Biochemist: The target is a PIN domain-containing protein from a Micrarchaeota archaeon.

Target sequence: MRKVLLDTNFLLVPYQFKVDIFTQVEELLEQAHAFIVPSGVIRELENLAKGKGKEGAAARFGIKLIRHHNPEKVESSGNVDDWILSYAKETGAIVATNDRKLRVKLKKNNVKVISLLSRSRVGVV

Starting nanobody, numbered sequentially along the chain: QVQLQESGGGLVQAGGSLRLSCAASGSSIRDLLVGWYRQAPGKQREFVAISIEGDTIYAGSVKGRFTISRDNAKNTVYLQMNSLEPEDTAVYYCNVRVGSKSYWGQGTQVTVSA

Folding the sequences together gives this model.
């Protein structure tokens, strides 16, 4: 079963861009997969959710989506981006992220990346 | 085992309205993530509306014209579609998520004539 690891900025997309990332990723992938959310990503979302602006609202919506999709939660430590790179290299997990710096590192290490391609679509980059 | 049954589709002239219903069985939809999707011929299925814990989001193409709602007592999700355009022609599917599983109805055809 292929694993798809969700980064913080990717989980803000549904509110920010009115895109159902879970359904789109499910349709993009032809084989069985499981979503994974690292504990560091959850903590980042929880911190953002305390804010009063649009980013805070996006984070609160993302937390609701996580609750209802019930992805596998994996304990992470240290810098979230560094941990994600290490985890993906070791497991072959696909990483869903919009972070340009992380995406470059992932691609250099032959990790498959899913990102927002347009205002309404996600895809493999 | 959740089962979903859409109804309320049909043929309507541009500018008209329809209300779609999605009757759920096998699980209460109270507190569940529910949504509507559509697929036009030759196109990918696209998001229309999601309702989750009192929040809603709509695709930009339907915002202001469509409204998702639910009736927990009837265990039913609705999509009110106003000011219909020919571009809204599609098979409409309701979707309910229970844990890690997504459940889909069979779809109901909506056809909007010029």
């Amino acid at each position: 079963m292929r694993k798809v690891l969700l980064d913080t900025n990717f989980l803000l997309v549904p509110y920010q861009f009115k895109v159902d990332i879970f359904t789109q990723v499910e349709e993009l992938l032809e084989q069985a997969h499981a979503f994974i959310v690292p504990s560091g990503v959850i903590r980042e979302l929880e911190n953002l959710a305390k804010g009063k602006g649009k980013e805070g609202a996006a984070a609160r919506f993302g937390i609701k989506l996580i609750r209802h999709h019930n992805p596998e939660k994996v304990e992470s430590s240290g810098n979230v981006d560094d941990w994600i790179l290490s985890y993906a290299k070791e497991t072959g997990a696909i990483v869903a992220t919009n972070d340009r710096k992380l995406r470059v590192k992932l691609k250099k290490n032959n990790v498959k990346v899913i990102s927002l391609l347009s205002r309404s679509r996600v895809g493999v980059v | 085992q959740v089962q979903l049954q859409e109804s309320g589709g049909g043929l309507v002239q541009a500018g008209g309205s329809l209300r779609l219903s999605c009757a759920a069985s096998g699980s209460s939809i109270r507190d569940l993530l529910v949504g509507w999707y559509r697929q036009a011929p030759g196109k990918q299925r696209e998001f229309v509306a999601i309702s989750i814990e009192g929040d809603t989001i709509y695709a930009g193409s339907v915002k202001g014209r469509f409204t998702i709602s639910r009736d927990n007592a009837k265990n039913t999700v609705y999509l009110q579609m106003n000011s219909l355009e020919p571009e809204d022609t599609a098979v409409y599917y309701c979707n309910v998520r229970v844990g890690s599983k997504s459940y889909w109805g069979q779809g109901t055809q909506v056809t909007v004539s010029a």

Structural biologist: All structures and binding changes here are computed predictions, not experimental observations.

Biochemist: What does changing the nanobody's tyrosine 58 to isoleucine do?

Structural biologist: It comes out level in the prediction, so the starting design remains the current lead. Either side chain at this CDR2 position only grazes the target's Lys18.

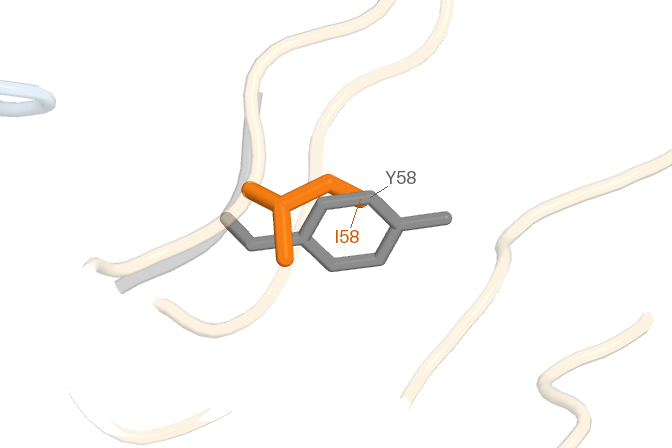
Tyrosine 58 to isoleucine, with old side chains gray, new ones orange and target residues blue, though none is near enough to draw here. These views use one predicted model apiece and draw its polar contacts as dashes; only those that persist from model to model count as bonds in the text.

Biochemist: And leucine 33 to isoleucine, in CDR1?

Structural biologist: No real change is expected, and leucine stays. Both isomers rest against the target's His68. Elsewhere, the nanobody's Arg97 gains a hydrogen bond to the target's Thr23, while its Glu53 loses a backbone hydrogen bond to Lys64.

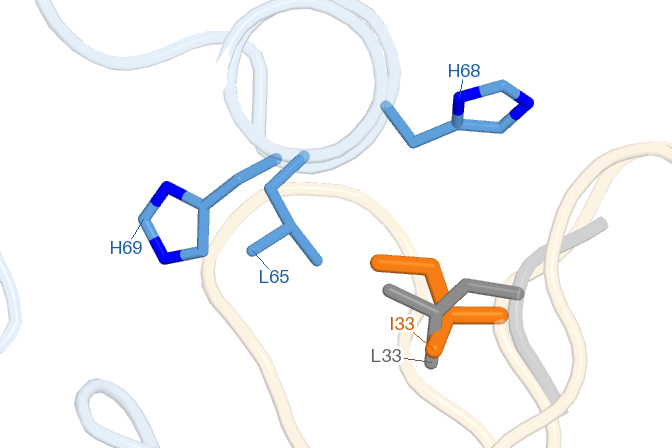
Leucine 33 to isoleucine, with target Leu65, His68 and His69.

Biochemist: What about isoleucine 57 to leucine, in CDR2?

Structural biologist: That is expected to help, and it becomes the current lead. Isoleucine lies against the target's Lys18 and Phe61; leucine also reaches Pro14 and Tyr15. Branching farther from the backbone probably fits this largely hydrophobic patch better.

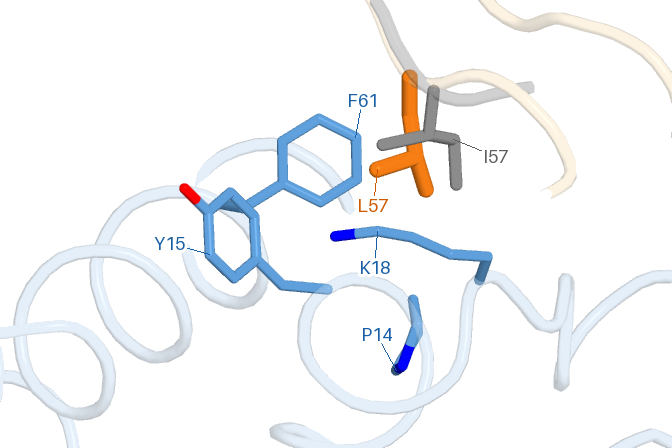
Isoleucine 57 to leucine, with target Pro14, Tyr15, Lys18 and Phe61.

Biochemist: How does glycine 99 to arginine fare, in CDR3?

Structural biologist: The prediction is about even, so glycine stays. Glycine brushes the target's His68 and His69, while arginine finds no lasting partner for its charge.

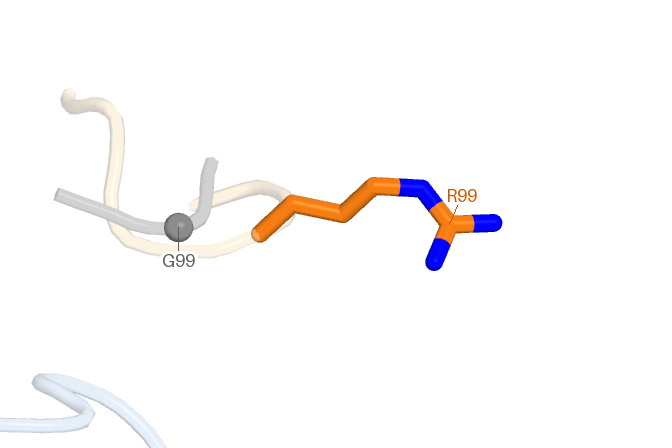
Glycine 99 to arginine, with no target residue near enough to draw.

Biochemist: Suppose we change aspartate 55 to tryptophan, in CDR2?

Structural biologist: This candidate comes out far behind in the prediction. Aspartate forms a salt bridge with the target's Lys64. Tryptophan instead lies against Tyr15, Phe61 and Lys64, and the nanobody's Glu53 picks up the bridge. The added surface apparently cannot replace a small acid here.

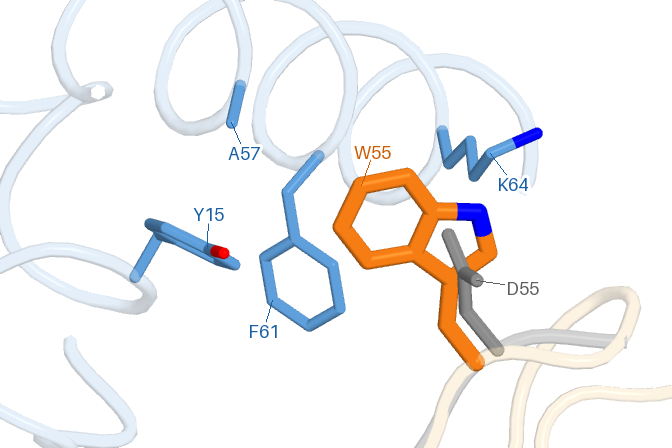
Aspartate 55 to tryptophan, with target Tyr15, Ala57, Phe61 and Lys64.

Biochemist: What of aspartate 55 to glutamate, together with serine 100 to leucine in CDR3?

Structural biologist: The pair is expected to hurt. Glutamate keeps the salt bridge to the target's Lys64, and leucine, like serine, hardly meets the target. The nanobody's Glu53 stops nestling against the target's Arg67, but the contacts don't reveal which substitution is responsible.

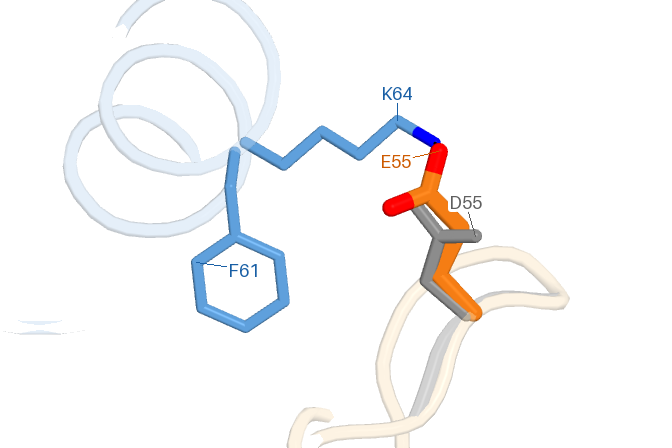
Aspartate 55 to glutamate, with target Phe61 and Lys64.

Biochemist: And isoleucine 52 to valine in CDR2, with serine 102 to alanine in CDR3?

Structural biologist: Together they come out ahead in the prediction, and both enter the current lead. The smaller valine keeps the target's Phe61, Lys64 and His68 but gives up Leu65, which the nanobody's Leu33 now touches. Position 102 has no stable contact either way. The packing may settle better, though neither substitution can be credited alone.

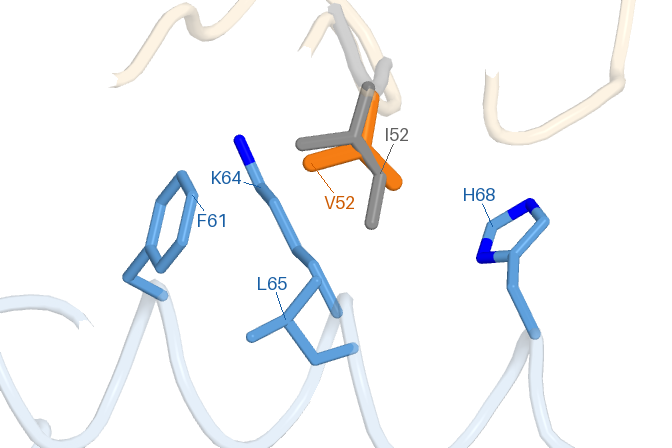
Isoleucine 52 to valine, with target Phe61, Lys64, Leu65 and His68.

Biochemist: What happens with leucine 33 to phenylalanine plus aspartate 55 to glycine?

Structural biologist: They are expected to hurt badly. The nanobody cannot be placed reliably on the target, so its new contacts are unknown. Glycine cannot make aspartate's salt bridge to the target's Lys64, and phenylalanine might crowd leucine's spot against Leu65 and His68.

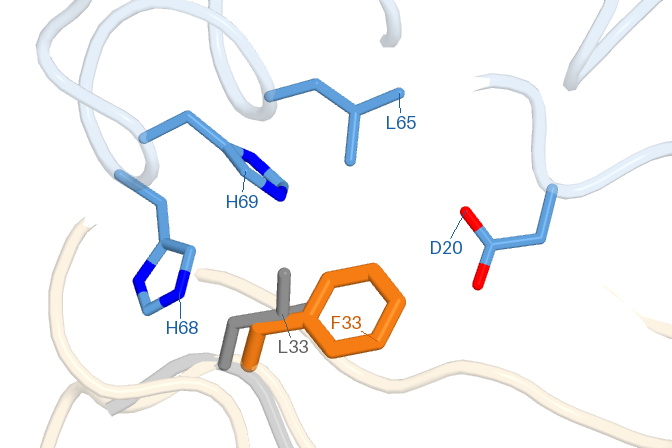
Leucine 33 to phenylalanine, with target Asp20, Leu65, His68 and His69.

Biochemist: How about leucine 33 to valine, with arginine 97 to asparagine in CDR3?

Structural biologist: That combination falls far behind in the prediction. Valine keeps the target's His68 but loses Leu65. Arginine makes a salt bridge to the target's Glu26 and a hydrogen bond to His69, whereas the shorter, neutral asparagine only skims His68 and His69. Either loss could contribute.

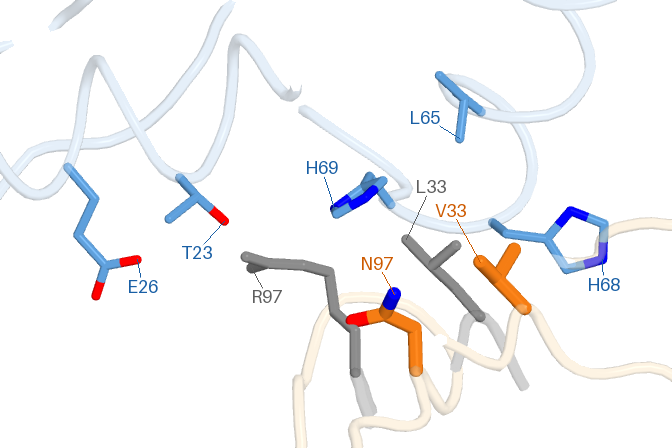
Arginine 97 to asparagine and leucine 33 to valine, with target Thr23, Glu26, Leu65, His68 and His69.

Biochemist: And leucine 33 to phenylalanine by itself?

Structural biologist: It is expected to hurt. The ring keeps the target's Leu65 and His68 and adds His69, but the nanobody's Leu57 loses Pro14 and its Trp104 loses Thr23. Extra bulk here may shift the wider interface.

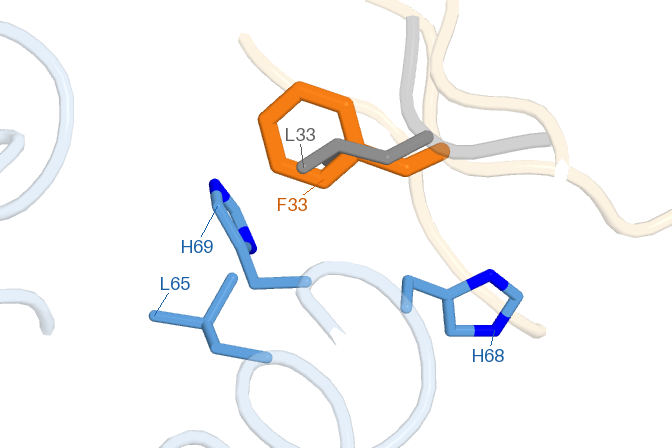
Leucine 33 to phenylalanine, with target Leu65, His68 and His69.

Biochemist: What does aspartate 55 to methionine give?

Structural biologist: A candidate that comes out behind in the prediction. Methionine lies against the target's Phe61 and Lys64 but has no charge to pair with the lysine. As with tryptophan, the nanobody's Glu53 takes over the salt bridge, seemingly without making up the loss.

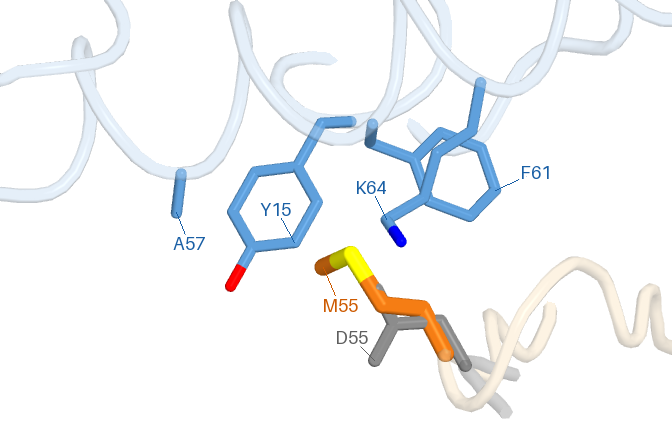
Aspartate 55 to methionine, with target Tyr15, Ala57, Phe61 and Lys64.

Biochemist: What about arginine 97 to threonine?

Structural biologist: This is expected to hurt. Threonine still touches the target's His69, but the hydrogen bond to it and the salt bridge to Glu26 disappear. With no accompanying substitution, this suggests that arginine's reach and positive charge matter.

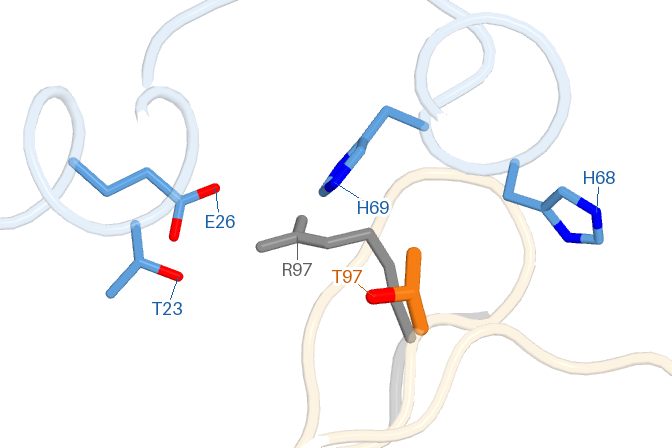
Arginine 97 to threonine, with target Thr23, Glu26, His68 and His69.

Biochemist: And serine 100 to glycine?

Structural biologist: It comes out ahead in the prediction and joins the current lead. Both residues merely brush the target around His69 and Asn70. However, the nanobody's Gly99 gains a backbone hydrogen bond to Asn70, its Arg97 gains a hydrogen bond to Thr23, and its Ile50 trades the target's Asp20 for Phe61. Glycine's flexibility may let CDR3 seat better.

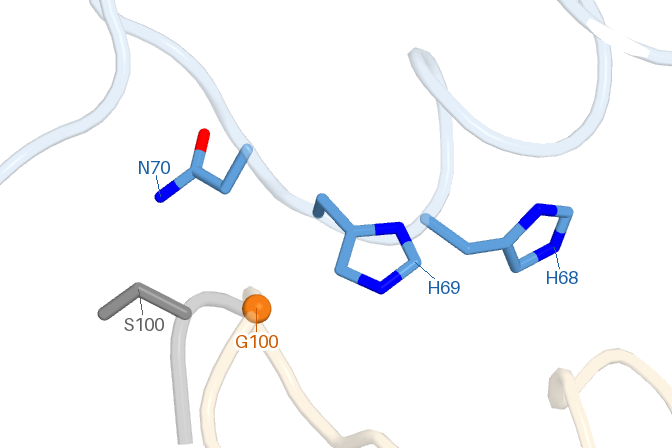
Serine 100 to glycine, with target His68, His69 and Asn70.

Biochemist: Then what does glycine 100 to aspartate do?

Structural biologist: It is expected to hurt, so glycine stays. Aspartate only skims the target's His69 and Asn70, both newly gained hydrogen bonds vanish, and the nanobody's Ile50 returns to the target's Asp20. That reversal supports the idea that the loop benefits from glycine's backbone freedom.

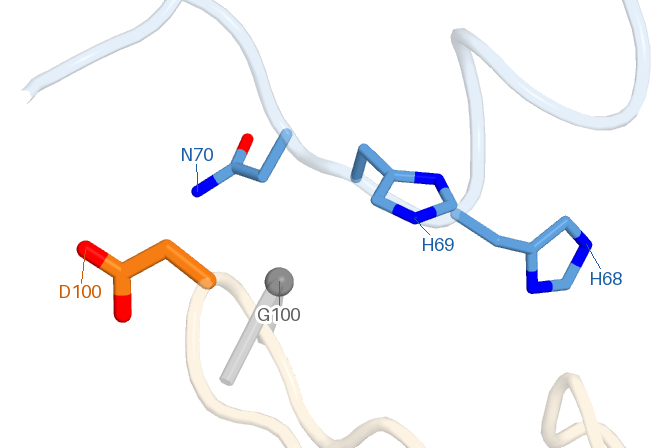
Glycine 100 to aspartate, with target His68, His69 and Asn70.

Biochemist: How does glycine 99 to alanine compare?

Structural biologist: The two come out level in the prediction, and the current lead stands. The hydrogen bond to the target's Asn70 uses the backbone, so alanine makes it too.

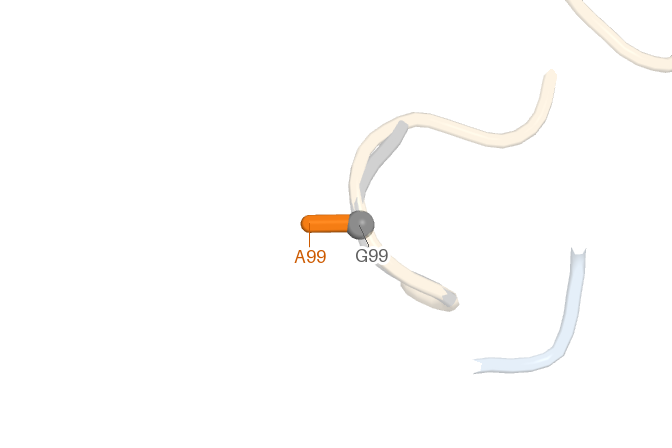
Glycine 99 to alanine, with no target residue near enough to draw.

Biochemist: What about aspartate 55 to tryptophan, combined with arginine 97 to histidine?

Structural biologist: The prediction puts them behind. Tryptophan spreads over the target's Tyr15, Ala57, Arg60, Phe61 and Lys64, leaving the salt bridge to the nanobody's Glu53. Histidine touches the target's His69 but loses arginine's bonds to Thr23, Glu26 and His69. Broader packing seems a poor trade for these polar links, though the two effects aren't separated.

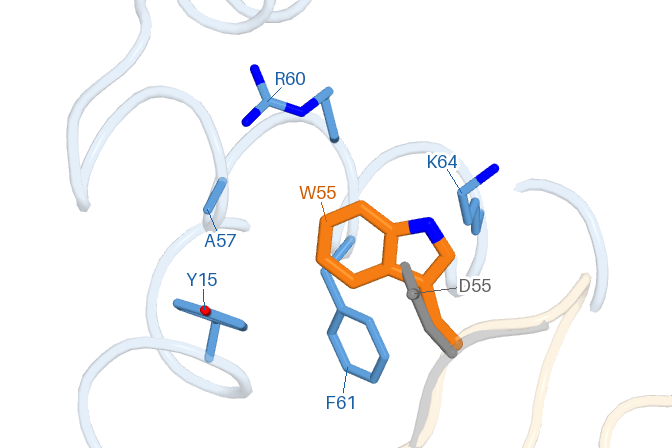
Aspartate 55 to tryptophan, with target Tyr15, Ala57, Arg60, Phe61 and Lys64.

Biochemist: And tyrosine 58 to phenylalanine?

Structural biologist: It is expected to make little difference, so tyrosine stays. With or without its hydroxyl, the ring scarcely reaches the target's Lys18.

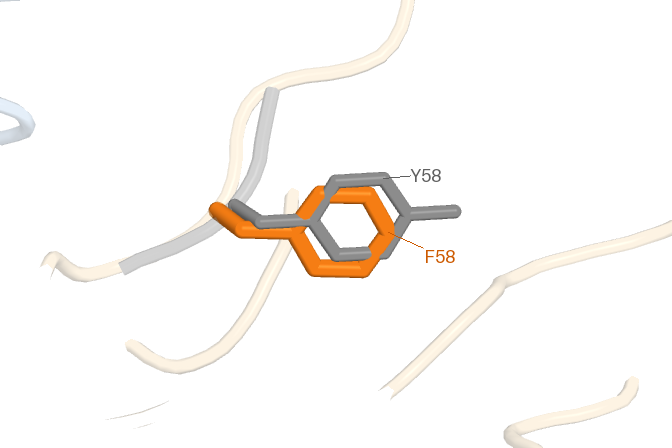
Tyrosine 58 to phenylalanine, with no target residue near enough to draw.

Biochemist: What does leucine 57 to glycine do?

Structural biologist: That is expected to hurt, and leucine is kept. Glycine loses the contacts with the target's Pro14, Tyr15, Lys18 and Phe61, presumably leaving that patch uncovered.

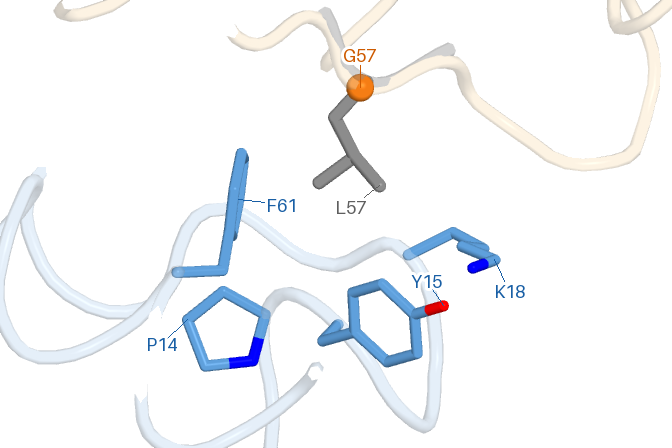
Leucine 57 to glycine, with target Pro14, Tyr15, Lys18 and Phe61.

Biochemist: Which design is best overall?

Structural biologist: The one carrying isoleucine 52 to valine, isoleucine 57 to leucine, serine 100 to glycine and serine 102 to alanine. It comes out far ahead of the start in the prediction, with a confidently modelled interface.

Its sequence: QVQLQESGGGLVQAGGSLRLSCAASGSSIRDLLVGWYRQAPGKQREFVAISVEGDTLYAGSVKGRFTISRDNAKNTVYLQMNSLEPEDTAVYYCNVRVGGKAYWGQGTQVTVSA

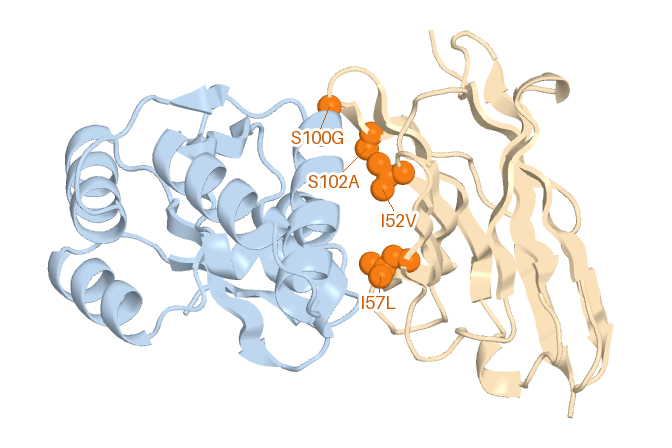
The final complex, with the target pale blue, the nanobody pale orange and side chains that differ from the start as orange spheres.

Biochemist: So what does this target want from a binder?

Structural biologist: The predictions favor medium-sized aliphatic side chains against its helices: the nanobody's Leu57 on the patch around the target's Tyr15 and Phe61, Val52 against Phe61 and His68, and Leu33 against Leu65 and His68. They also favor matched charges, with the nanobody's Asp55 facing Lys64 and its Arg97 facing Glu26, and a flexible glycine at position 100.

The nanobody's Glu53 pairs with the target's Arg67, and its framework residues Tyr37, Gln44, Arg45, Phe47 and Trp104 contact the target around Lys18, Asp20, Thr23 and Arg121, but none of these was varied. Nanobody positions 58 and 99 tolerate the substitutions tried without gaining from them. The predictions argue against phenylalanine at 33, hydrophobic replacements at 55, stripping the side chain from 57, shorter neutral residues at 97 and aspartate at 100.